Minibinder variants against a Cystobacterineae helix-hairpin-helix protein

The binder covers a patch of helix and adjoining loop on a helix-hairpin-helix domain-containing protein from Cystobacterineae. This surface is rich in arginine and lysine, with glutamates, valines and a phenylalanine among them.

Target sequence: MRAAWGLLALVLLVGKPGVADAARLRTQYSGVVNLNEATAAELDLLPGVGDSAAQRIIQHRGKRPFQRVEELVRVKGFGRKKFLKLKPHLTLSGPTTLKVEQVPPPPEGKEVVATNN

Starting minibinder, 92 residues: MTIEELVEKSAEEVKEHPGLKEFHEELAEDAEIAKKNGDEVPIQEEIEMFEGSIWDYEEVIPSSEFSPEERKERLEALRKMLNLLEQYVREQ

All structures and changes in binding described here are predictions, not measurements. The starting design meets the target mainly through helix 3 and serves as the first reference. Each step alters the current reference and is judged against it.

Step 1 combines D to G at position 56 with V to P at position 60, both in helix 3. Carrying these replacements, the binder is predicted to be weaker than the reference. D56 forms salt bridges with target R68 and R74, and V60 rests on target E70, whereas the variant cannot be placed reliably. Glycine and proline both tend to destabilize helices, but their effects cannot be separated here.

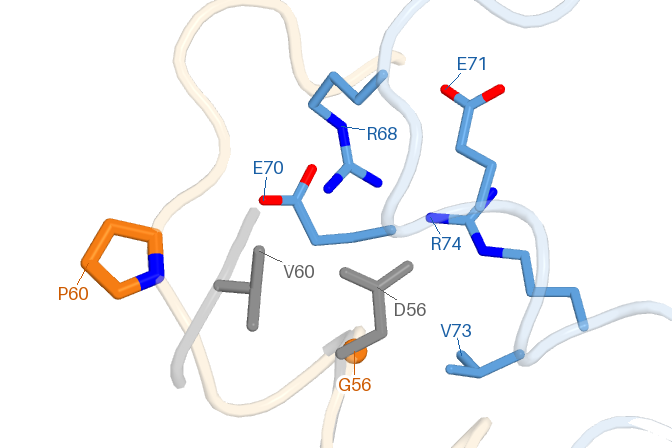
D to G at position 56 and V to P at position 60, overlaid on the reference pose, with old side chains gray, new ones orange, and target R68, E70, E71, V73 and R74 blue. In every panel, a dashed line is a polar contact in that particular model; the description keeps to bonds found in a majority of the models.

For step 2, F to K at position 23 in helix 2, predicted binding is lower. F23 has no consistent contact with the target and the variant has no dependable pose, so the contacts do not explain the loss.

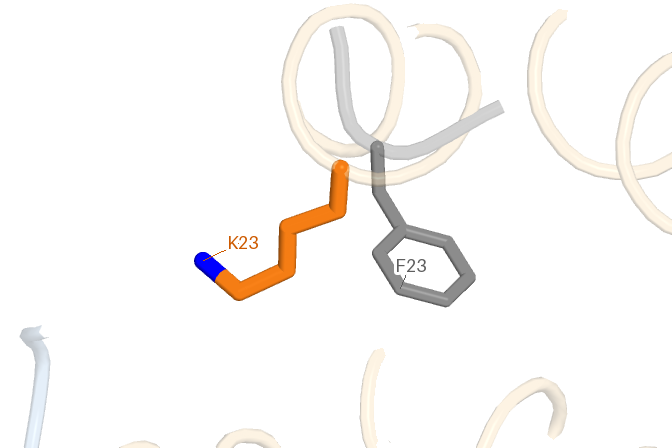
F to K at position 23, overlaid on the reference pose, with no target residue near enough to draw.

Step 3 is G to Q at position 52 in helix 3, and the modelled grip is looser than before. G52 only grazes target V73 and R80, and with glutamine no convincing bound arrangement emerges. There may be too little room for a side chain. The starting design remains the reference.

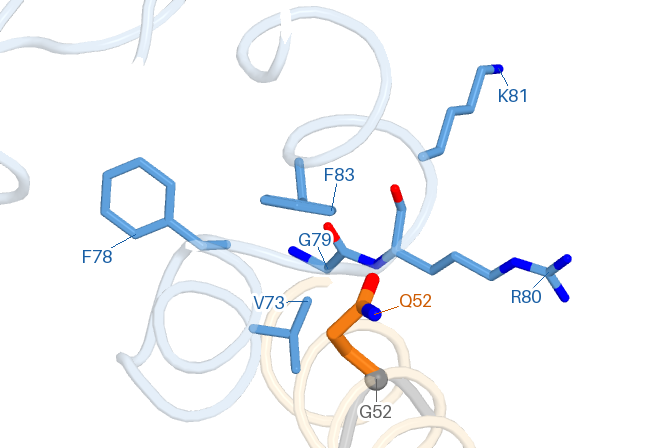
G to Q at position 52, overlaid on the reference pose, near target residues including V73, R80 and F83.

Step 4 pairs E to Y at position 46 with D to L at position 56, both in helix 3. With them, the binder is expected to be far stronger than the reference. Y46 lies against target K76 as E46 does, but without the salt bridge. L56 trades the aspartate's salt bridges to target R68 and R74 for packing against target E70, E71, V73 and R74. Covering the valine and the carbon stems of charged side chains may be worth more here than pairing charges, although neither replacement can be credited alone. Both enter the reference.

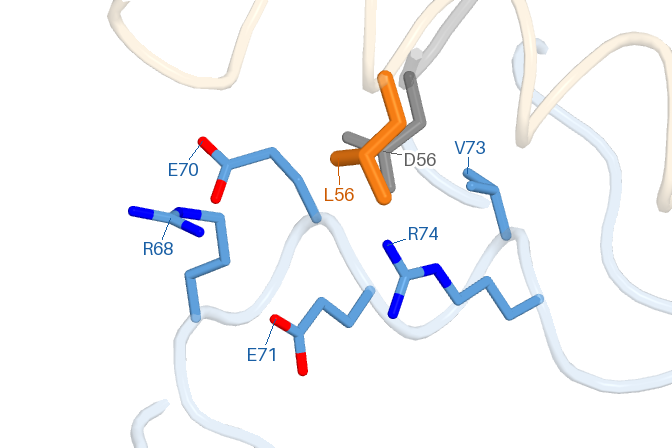
D to L at position 56, with target R68, E70, E71, V73 and R74.

For step 5, W to Y at position 55 in helix 3, computed binding is much lower. W55 spans target E70, V73, R80 and F83, while tyrosine keeps only E70 and R80. Binder M49 also loses its contact with target V75. The smaller ring seems unable to reach the hydrophobic part of this site.

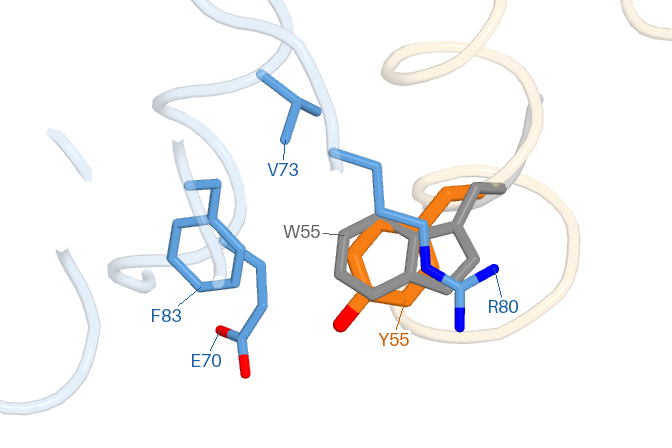
W to Y at position 55, with target E70, V73, R80 and F83.

Step 6 tries W to Q at position 55, and the predicted grip is far looser than that of the reference. The broad tryptophan contact shrinks to a brush with target R80, and binder M49 again leaves target V75. Together with the tyrosine result, this suggests a need for a large, mostly nonpolar face. W55 stays.

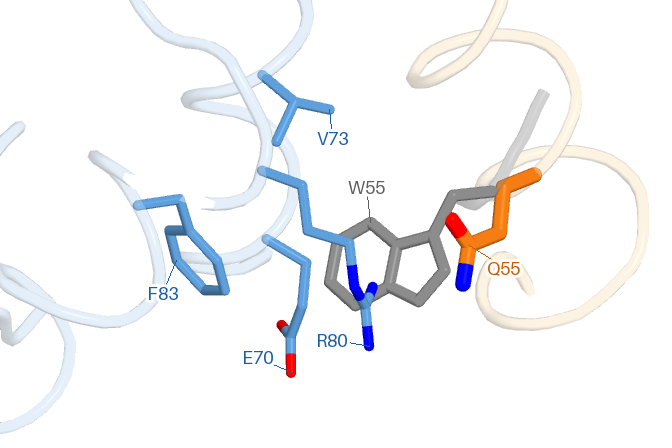
W to Q at position 55, with target E70, V73, R80 and F83.

Carrying S to M at position 53 in helix 3, the step 7 binder is predicted to be stronger than the reference. Serine hardly reaches target V73 and R74, whereas methionine settles against R74. Its long, flexible side chain plausibly suits the arginine's carbon stem. M53 is carried forward.

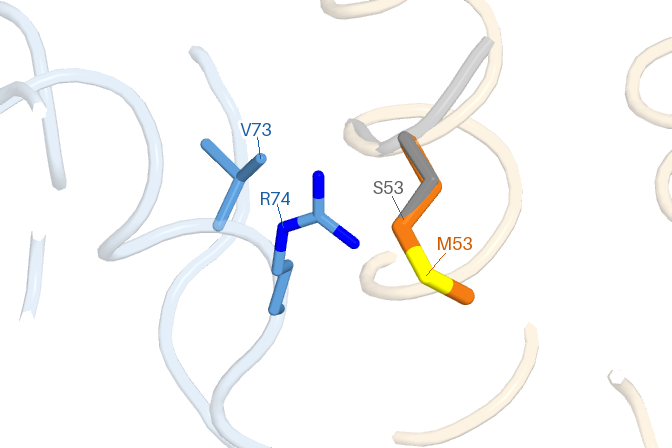
S to M at position 53, with target V73 and R74.

Step 8 returns to F to K at position 23, and computed binding is higher. Where F23 has no lasting target contact, K23 donates a hydrogen bond to the backbone of target R74, though a salt bridge between binder E26 and target K76 disappears. The contrast with step 2 suggests that the lysine helps only once the surrounding interface, now including Y46, M53 and L56, holds it in position. K23 joins the reference.

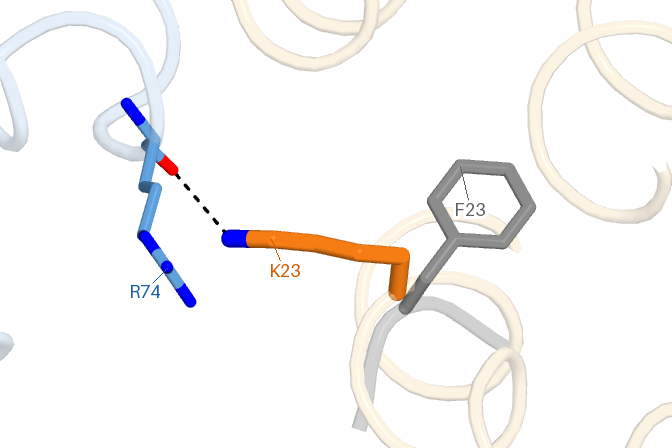
F to K at position 23, with target R74.

Step 9 is D to E at position 30 in helix 2, and the variant's modelled grip is looser. Either acid forms a salt bridge with target K76. Elsewhere, binder K23 gains packing against target R74 and binder E45 gains a salt bridge to target K76, but binder M49 loses contact with that lysine. The longer acid may draw K76 away from the methionine, at a cost the new contacts do not repay. D30 stays.

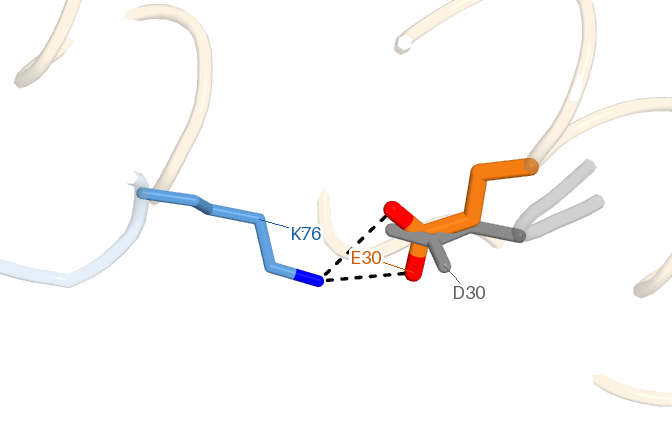
D to E at position 30, with target K76.

With P to Y at position 62, in the loop after helix 3, the step 10 binder is expected to be much weaker than the reference. Proline skims target R68, and tyrosine finds no regular partner. So small a contact hardly explains so large a loss, and proline's role may instead be to hold the loop in shape.

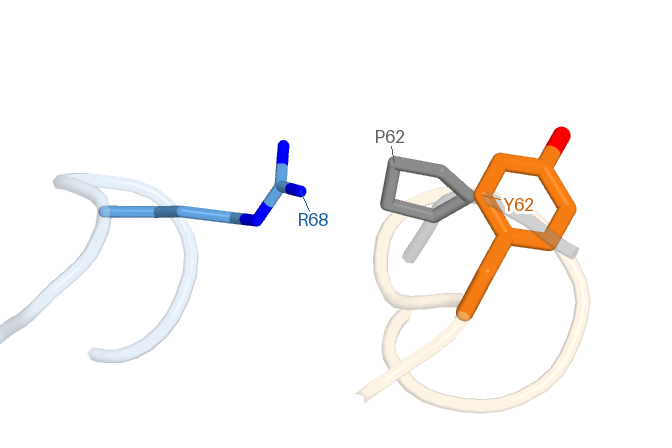
P to Y at position 62, with target R68.

For step 11, L to F at position 56, predicted binding is lower. Phenylalanine keeps leucine's contacts with target E70 and E71 and adds R68, but gives up V73 and R74. Renewed contact between binder M49 and target V75 does not compensate. The rigid ring probably fits less well beside target V73 and R74, and L56 remains.

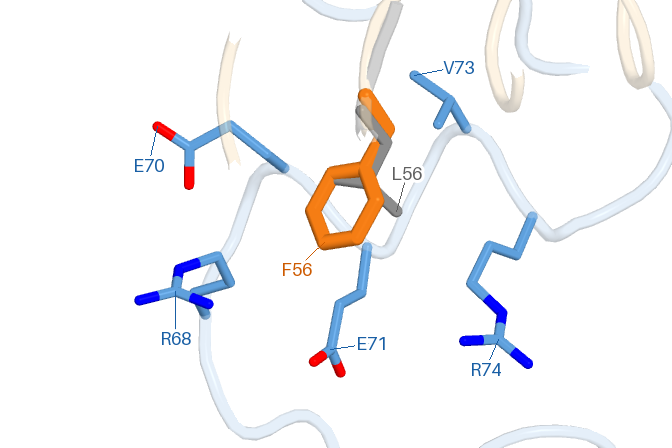
L to F at position 56, with target R68, E70, E71, V73 and R74.

Step 12, E to D at position 45 in helix 3, leaves the computed grip no tighter or looser than before. Both acids sit against target K76 and G77, so the extra length appears unimportant. The reference keeps E45.

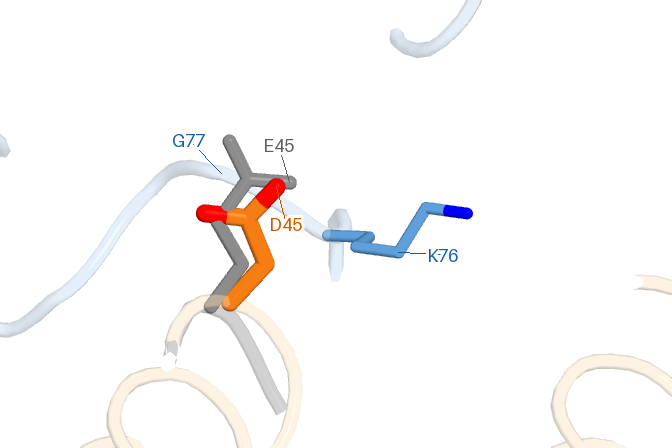
E to D at position 45, with target K76 and G77.

Carrying R to K at position 79 in helix 4, the step 13 binder is predicted to be about as strong as the reference. Neither side chain engages the target consistently, and the charge is preserved. The replacement is not kept.

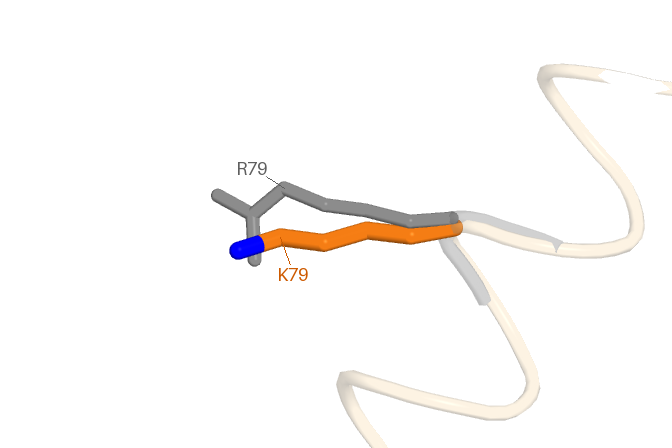
R to K at position 79, with no target residue near enough to draw.

For step 14, I to V at position 47, modelled binding is steady. Although the position lies in helix 3, neither residue makes a persistent target contact, and losing a methyl group appears tolerable. I47 stays.

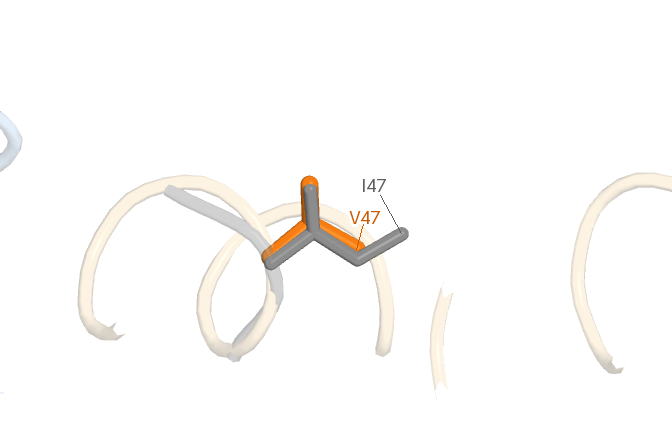
I to V at position 47, with no target residue near enough to draw.

Step 15 is G to L at position 52, and the predicted grip is far looser than before. Glycine lightly touches target V73, while leucine presses on target E70 and V73, but with the binder in a different pose. As with glutamine, the likely cause is added bulk where the helix needs to approach closely. G52 is retained.

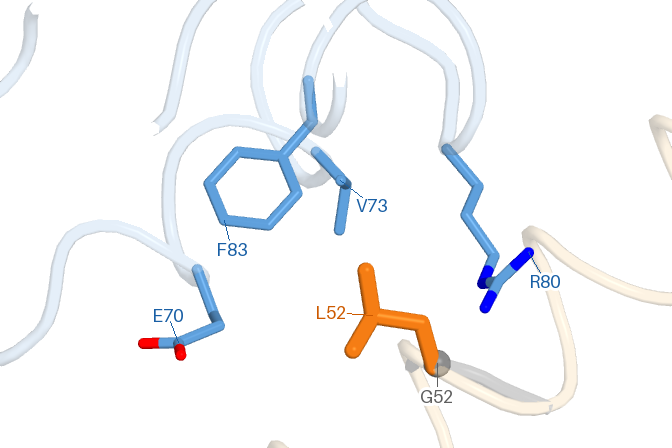
G to L at position 52, with the reference binder overlaid on the new pose beside target E70, V73, R80 and F83.

With E to K at position 65, in the loop after helix 3, the step 16 binder is expected to be roughly equal to the reference. E65 forms a salt bridge with target R68, and lysine has no stable target contact. The bridge seems to contribute little, as is common for charge pairs exposed to water. The reference is unchanged.

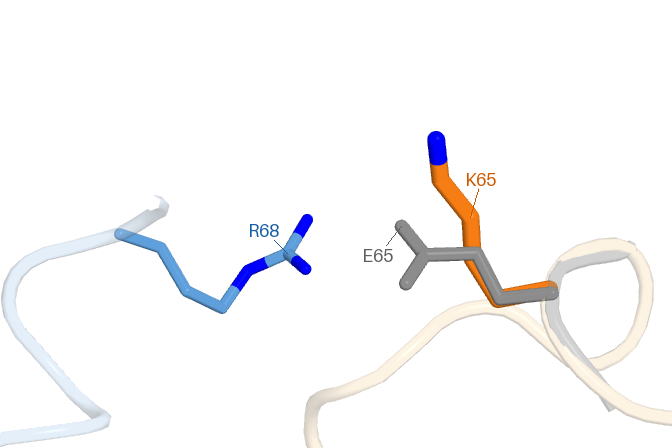
E to K at position 65, with target R68.

The best design in the series is the step 8 variant, which differs from the start by K23, Y46, M53 and L56. It is predicted to bind far better than the starting design, and its interface is modelled with confidence.

Final sequence: MTIEELVEKSAEEVKEHPGLKEKHEELAEDAEIAKKNGDEVPIQEYIEMFEGMIWLYEEVIPSSEFSPEERKERLEALRKMLNLLEQYVREQ

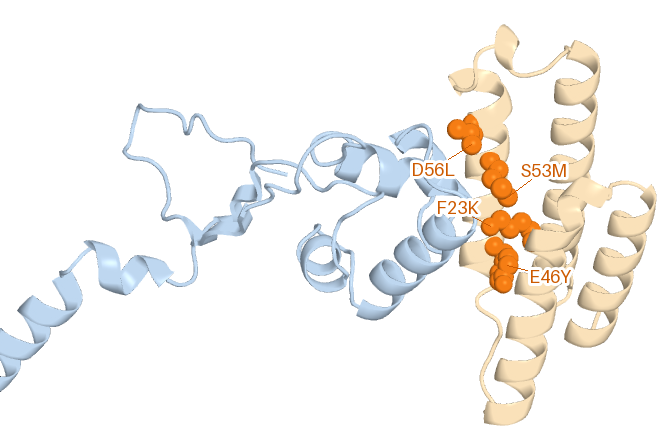
The whole final complex, with the target pale blue, the binder pale orange and the side chains that differ from the start as orange spheres.

Despite the target's positive charge, the predictions favor a largely nonpolar face on binder helix 3. They prefer tryptophan at position 55 to reach target V73 and F83, leucine at 56 against target E70, E71, V73 and R74, methionine at 53 along target R74, and glycine at 52, where space appears tight. Binder M49 and Y46 cover target K76, though M49 is never varied and Y46 is introduced only together with L56. On helix 2, they favor aspartate over glutamate at position 30, and lysine at 23 to bond with the target backbone once that nonpolar face is in place.

The predictions argue against bulk at position 52, smaller residues at 55, phenylalanine at 56, tyrosine in place of the loop proline at 62, and the helix-breaking pair of glycine at 56 and proline at 60. Conservative replacements at binder positions 45, 47 and 79, and even charge reversal at 65, make little predicted difference.